# Substitutions in a minibinder against a GP-PDE domain-containing protein

Target sequence: MIKVTGHRGVKGLVPENTLAGFRKAVEIGCHGIELDVRLTSDGQLAVIHDATLDRTTNGKGAVIDRTMTELKTLNAGDGQTIPTLAEVFELLKGSPMNIQIELKGPDTEEPAAEVVREWGFEERVTFTSFFHHRVLRV

Starting binder, 73 residues: QHLVLIAQFGDNEPKEVPVSEEFAKRFVRSDEVAMKFLDEHGVVSKDLYEKFQKGKMTKADYAKITVTLPAHN

Predicted structure:
């Protein structure tokens, strides 16, 4: 069957990498989504593409320099907040969608795998990486 | 506004096609709608579309077709 993936949710209709975008991908019936994760200063997994906050939020500076609580104060477009990976999984738990997670930056692999294991999403998730590190399957 | 559907066959140049949300829903739910659209926009070859119509598509054939929403960088 022809597979359709929502890239960062549904970027063209709603802000990228937000719960609203992922909900829209579910509503359309996409067979999967692709999203990006980065570490925060307190070791949480924020769902965001850029290493900095400036393009997609009203914040400035590097994602790695902020706690997840600090990130949650920001507007990621249309009043949406930056999600955690767990929040996206909560939204998708009732959906059969495949989930492609791009690991952005170093040391994201094990924290991301832990969230996947906590939710029992091992069969639904594929990790990819832009860096030269090996992709870990769950 | 509208969605942009990006469709690519193998390593060919991707095609970006504006679509309504309503059509996107039809596309994701029907291989017949999807393959007809991909053929009409030149994403899949005539030979592949005929293979689809004969029910002879393989797993490898489907794997060469990449479709994403939204369609913007």
């Amino acid at each position: 069957m022809i597979k359709v993936t929502g890239h960062r949710g549904v970027k063209g209709l709603v802000p990228e990498n937000t719960l609203a975008g992922f909900r829209k991908a579910v509503e359309i019936g996409c067979h999967g989504i692709e999203l990006d994760v980065r570490l925060t200063s307190d070791g949480q997994l924020a769902v965001i593409h850029d290493a900095t906050l400036d393009r997609t939020t009203n914040g400035k500076g590097a994602v790695i320099d902020r706690t997840m609580t600090e990130l949650k104060t920001l507007n990621a477009g249309d009043g949406q907040t930056i999600p955690t990976l767990a929040e996206v999984f909560e939204l998708l738990k009732g959906s059969p969608m495949n989930i492609q997670i791009e690991l952005k930056g170093p040391d994201t692999e094990e924290p991301a795998a832990e969230v996947v294991r906590e939710w029992g999403f091992e069969e639904r998730v594929t990790f990819t990486s832009f860096f030269h590190h090996r992709v870990l399957r769950v | 506004q509208h969605l942009v559907l990006i469709a690519q066959f193998g390593d060919n140049e991707p095609k970006e096609v504006p679509v309504s949300e309503e059509f996107a829903k039809r596309f994701v739910r029907s291989d017949e709608v999807a393959m007809k659209f991909l053929d009409e926009h030149g994403v899949v070859s005539k030979d592949l579309y005929e293979k689809f119509q004969k029910g002879k598509m393989t797993k490898a054939d489907y794997a060469k077709i990449t479709v994403t929403l939204p369609a913007h960088n």

The site on this GP-PDE domain-containing protein comprised the N-terminal segment M1–V4, the strand T5–H7, the loop G9–L13, and a helix and loop bearing K24 and E27–H31. In the starting design, binder strand 3 paired with the target strand through the backbones of V67 and L69. Binder helix 1 lay against target V4 and I28, while M35, Y62 and I65 gathered around target I2.

All structures and binding effects described here were inferred by computation, and none was observed experimentally. Each step was compared with the parent sequence, the best design up to that point. Below, residues belong to the binder unless labeled as the target's.

## Step 1: H2K, V28A, R29K

H2K, V28A and R29K were predicted to be neutral together. In helix 1, A28 gave up valine's packing against target V4, I28 and G29 but kept the backbone hydrogen bond to target H31. The lysines lost only faint contacts, and H72 picked up target H7. Side-chain bulk at 28 appeared dispensable, and the parent sequence stayed.

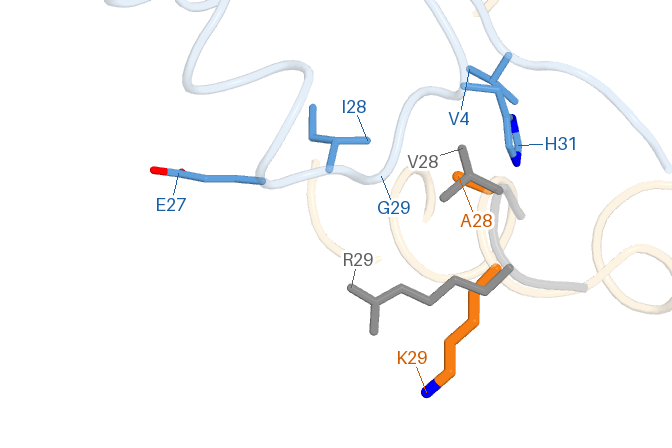
V28A and R29K near target V4, E27, I28 and H31, with old side chains gray, new ones orange and target residues blue. The close-ups each come from a single predicted structure, whose polar contacts are dashed; only those that persist from model to model count as bonds in the text.

## Step 2: R29K, P70Y, H72E

The variant with R29K, P70Y and H72E scored below the parent sequence. In strand 3, Y70 kept proline's contact with target K11 and added a hydrogen bond to target H7, but E72 lost histidine's packing on that lysine. Since R29K had also appeared in the neutral step 1, the strand substitutions were the likelier cause.

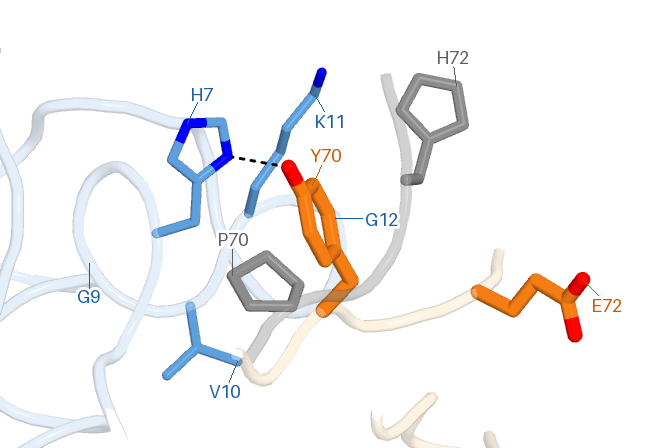
P70Y and H72E beside target H7, V10 and K11.

## Step 3: K25Y, F27Y, N73R

K25Y, F27Y and N73R brought a large predicted loss. K25 in helix 1 had rested on target E27 and I28, which tyrosine only grazed, and E21 also left target I28. Y27 added contact with target I2, while R73 merely brushed target K11. Looser helix packing may have contributed, as may a hydroxyl placed among nonpolar side chains at 27.

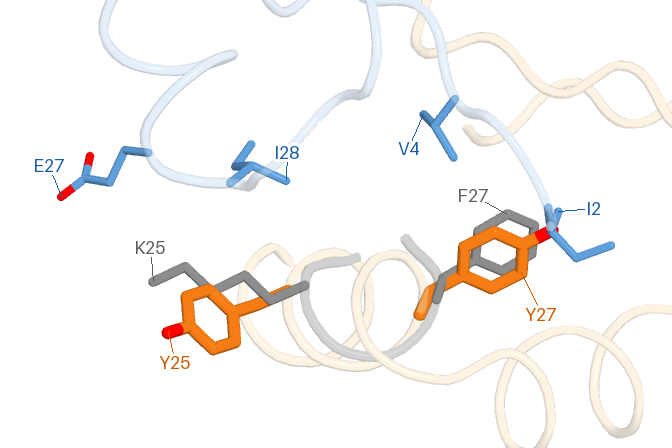
F27Y and K25Y with target I2, V4, E27 and I28.

## Step 4: R29H, I65G, L69M

With R29H, I65G and L69M, the design was far inferior by the score, and no reliable complex emerged. In strand 3, I65 had packed on target I2, and L69 had touched target V4 while pairing with target T5 and H7. Glycine removes a side chain and favors strands poorly, so it may have loosened this segment.

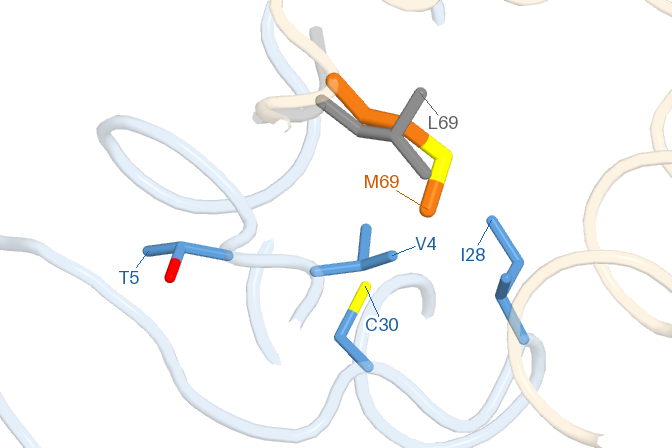
L69M near target V4, T5, I28 and C30.

## Step 5: H2L, L69A, N73K

H2L, L69A and N73K made a much poorer predicted binder, whose placement was uncertain. H2 and N73 had contributed little contact, so suspicion fell on L69A. Alanine can form the same backbone bonds, but would offer much less nonpolar surface to target V4.

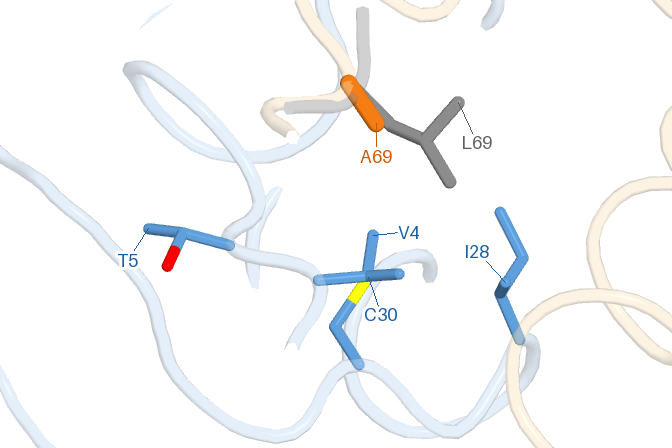
L69A with target V4, T5, I28 and C30.

## Step 6: L3M, K25D, I65L

The combination of L3M, K25D and I65L was predicted to be strongly deleterious. It could not be positioned with confidence. L3 in strand 1 had covered target L13, and I65 target I2. Aspartate at 25 could have repelled target E27, and leucine lacks the β-branching that suits isoleucine to a strand, but the effects were inseparable.

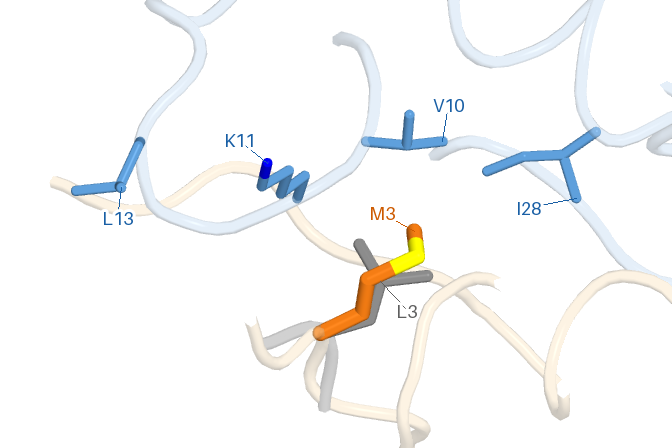
L3M beside target V10, K11, L13 and I28.

## Step 7: V28I, D31Q, P70D

V28I, D31Q and P70D yielded a large predicted gain. The larger I28 extended valine's packing to target C30 and H31. In helix 2, Q31 kept the hydrogen bond to the backbone of target I2 and now packed on that residue too, as did L38. D70 turned proline's contact with target K11 into a salt bridge and touched target H7, while A71 reached target L13. Charge complementarity and fuller packing plausibly both helped. This variant became the parent sequence.

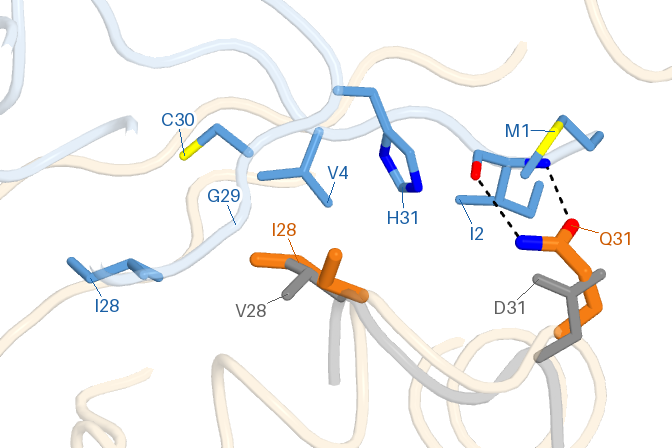
V28I and D31Q against target M1, I2, V4 and I28–H31.

## Step 8: A24V, T68I, D70E

Adding A24V, T68I and D70E made the design superior by the score. I68 lay against target T5 and H7, which threonine had only skimmed. The longer E70 exchanged the salt bridge for packing on target K11 and hydrogen-bonded to target H7. L69 gained target V10, although binder I28 lost its backbone bond to target H31. V24, like alanine, hardly touched target I28. A closer fit along strand 3 may explain the gain, and all three substitutions were carried forward.

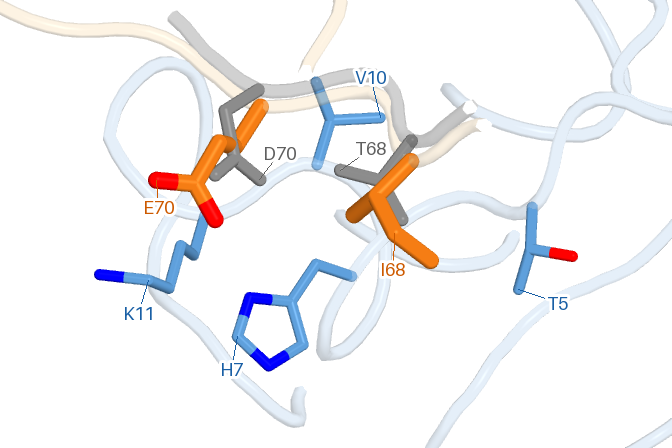
D70E and T68I alongside target T5, H7, V10 and K11.

## Step 9: L38T, L69A, E70D

L38T, L69A and E70D together scored far below the parent sequence and left the binding arrangement unresolved. The leucines had covered target I2 (from L38) and target V10 and I28 (from L69). Aspartate at 70 had been accommodated in step 7, so shrinking these hydrophobic side chains seemed the more probable cause.

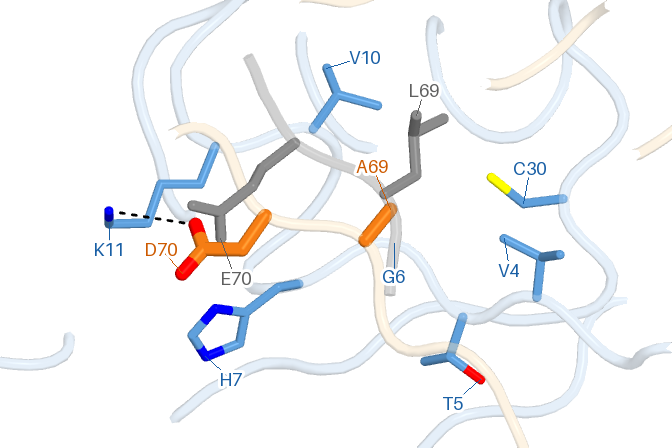
L69A and E70D near target V4, T5, H7, V10 and K11.

## Step 10: E21V, L69F, E70K

A large predicted loss followed E21V, L69F and E70K. V21 in helix 1 lost the salt bridge to target K24. F69 touched more of the target, including V4, G6 and C30, but no longer made the backbone bonds to target T5 and H7. K70 lost the bond to target H7 and set a positive charge near target K11. Extra packing apparently could not replace these polar interactions.

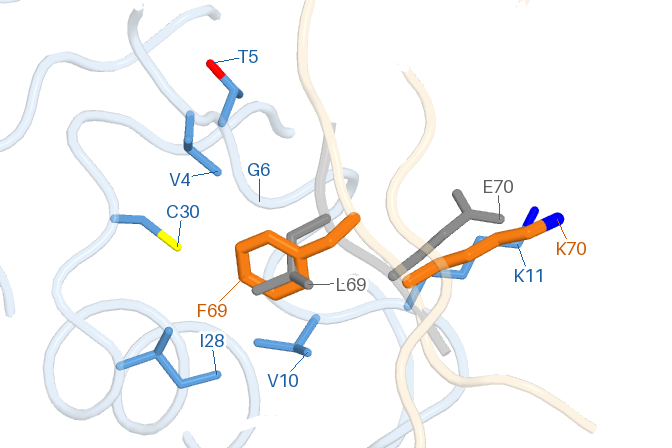
L69F and E70K with target V4, T5, G6, V10, K11 and C30.

## Step 11: L3F, K25F, A34P

L3F, K25F and A34P scored level with the parent sequence, which was retained. F3 kept target L13, both new rings reached target I28, and P34 in helix 2 touched target I2 as alanine had. E21 lost its salt bridge and Q1 its hydrogen bond. The added packing may have offset those losses, or neither bond mattered much.

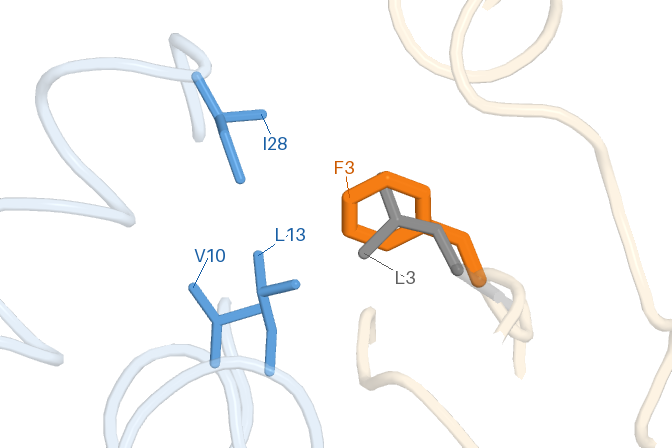
L3F beside target V10, L13 and I28.

## Step 12: E21N, L38Y, E70P

E21N, L38Y and E70P were predicted to be highly deleterious, and the model found no convincing complex. The substitutions removed the acids near target K24 and K11 and put a bulky ring where leucine had met target I2. Proline also could not reproduce glutamate's hydrogen bond to target H7.

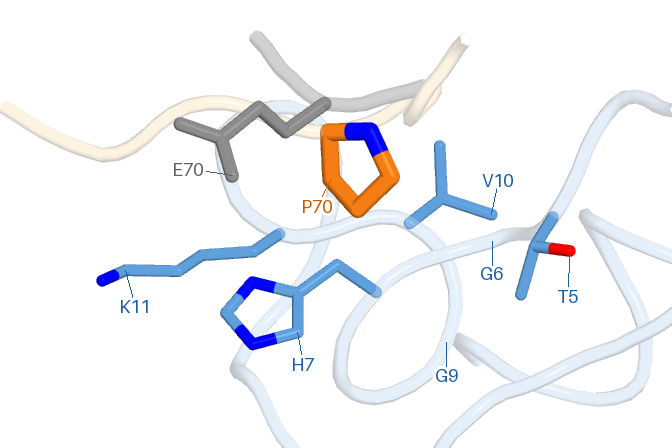
E70P with target T5, H7, V10 and K11.

## Step 13: Q1W, L5W, L38V

Q1W, L5W and L38V produced a far poorer predicted binder, with no dependable orientation. Q1 had bonded to the backbone of target G12, and L38 had packed on target I2. L5 in strand 1 had scarcely reached target V4, so tryptophan there may instead have crowded the binder's own fold.

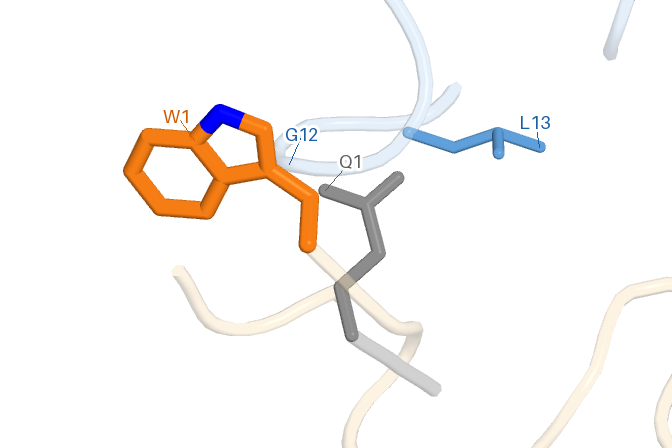
Q1W next to target G12 and L13.

## Step 14: I28A, Q31D, I68T

The predicted effect of I28A, Q31D and I68T was neutral, leaving the parent sequence in place. A28 shed its packing but recovered the backbone bond to target H31. D31 still bonded to the backbone of target I2, and T68 kept target H7 while losing target T5. This tolerance suggested that the earlier gains owed much to the acid at 70, although no variant isolated it.

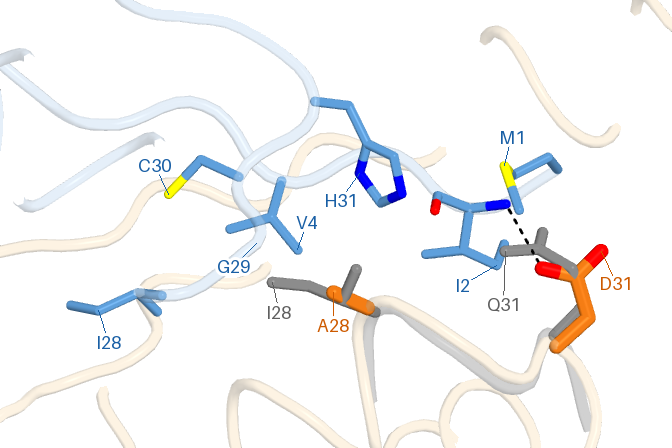
I28A and Q31D near target M1, I2, V4 and I28–H31.

## Step 15: Q31F, L69F, A71E

The design carrying Q31F, L69F and A71E was far inferior by the score, and its position on the target was unreliable. Phenylalanine at 31 lacked a polar group for the backbone of target I2, and F69 recurred from step 10. A71 had paired with the backbone of target K11 and sat against target G12 and L13, where glutamate may have been too large.

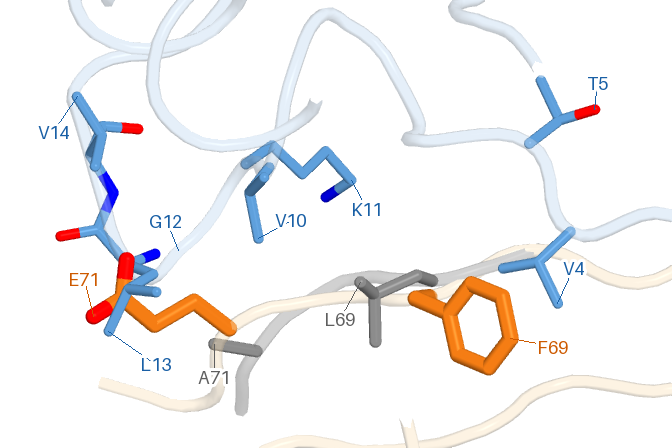
L69F and A71E, laid onto the parent sequence's pose, with target V4, T5 and V10–V14.

## Step 16: I28V, Y62F, E70D

I28V, Y62F and E70D amounted to a predicted loss. V28 left target I28 but regained the backbone bond to target H31. F62 in helix 4 still packed on target M1 and I2, and D70 both bonded to target H7 and formed a salt bridge with target K11. These contacts did not explain the decline.

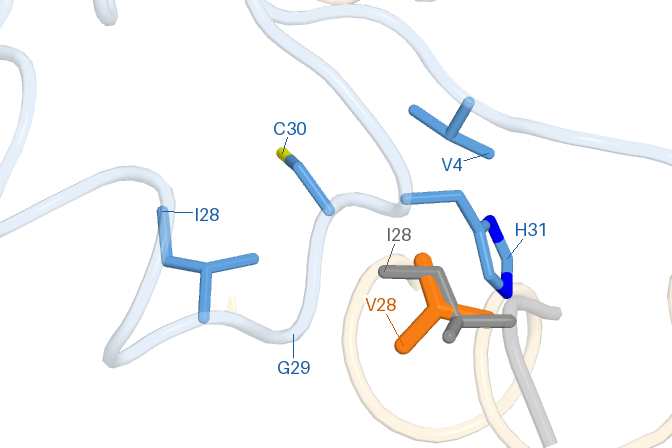
I28V against target V4 and I28–H31.

## Step 17: Y62I, I68L, L69Y

With Y62I, I68L and L69Y, the binder scored below the parent sequence. L68 and Y69 preserved their predecessors' contacts, including the strand pairing, so a ring could fit at 69 in the model. I62 kept target M1 but lost target I2, a possible source of the deficit. Q1 also lost its bond to target G12.

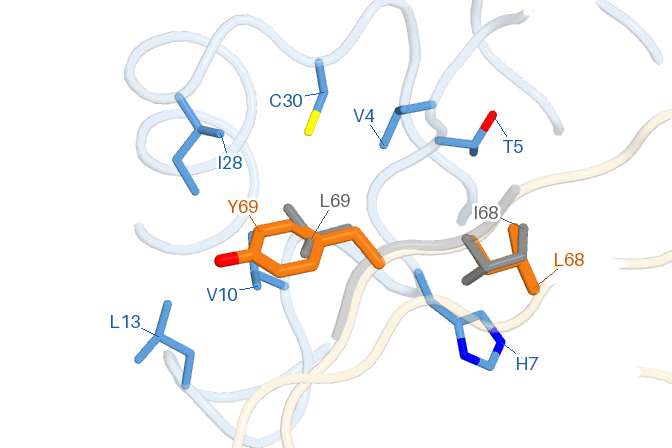
L69Y and I68L along target T5, H7, V10 and I28.

## Step 18: Q1Y, Y62L, V67L

Q1Y, Y62L and V67L were predicted to be markedly deleterious. Y1 lost the bond to target G12, and L62 lost target I2. L67 kept its strand pairing and added target K3 and V4, yet L3, L38 and L69 let go of target L13, I2 and V10, respectively. The loosening thus seemed to spread across the interface.

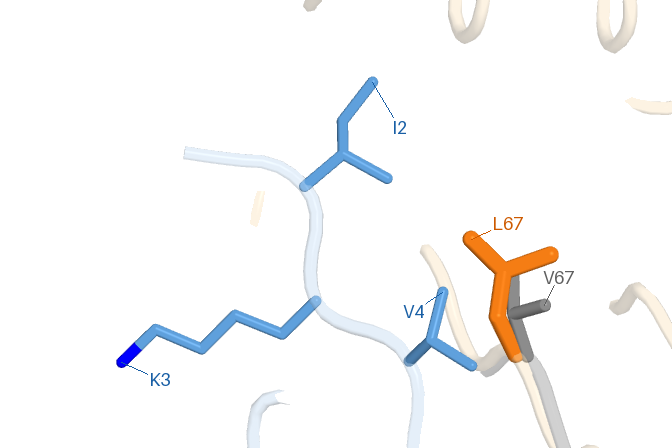
V67L beside target I2, K3 and V4.

## The final design

The best design came from step 8 and differed from the start by A24V, V28I, D31Q, T68I and P70E. It was a far better predicted binder, with a confidently modelled interface.

Final sequence: QHLVLIAQFGDNEPKEVPVSEEFVKRFIRSQEVAMKFLDEHGVVSKDLYEKFQKGKMTKADYAKITVILEAHN

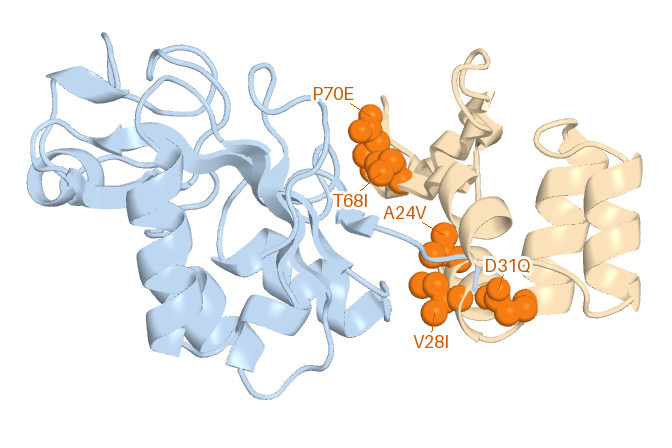
The whole final complex, with the target pale blue, the binder pale orange and the side chains that differ from the start as orange spheres.

## What this target wants

The predictions favored a binder strand whose backbone at 67, 69 and 71 paired with target T5, H7 and K11. Along it they favored leucine at 69 against target V10 and I28, an acid at 70 near target H7 and K11, and a small residue at 71.

They also favored a hydrophobic enclosure for target I2, formed by F27, A34, M35, L38, Y62 and I65, with glutamine or aspartate at 31 bonding to the target backbone. Positions 3, 28 and 68 appeared more forgiving.

The changes to avoid, by these predictions, were replacements of L38, Y62, I65 or L69, and a positive charge at 70. Every variant containing one scored lower, though always with other substitutions present, so the individual assignments remained inferences.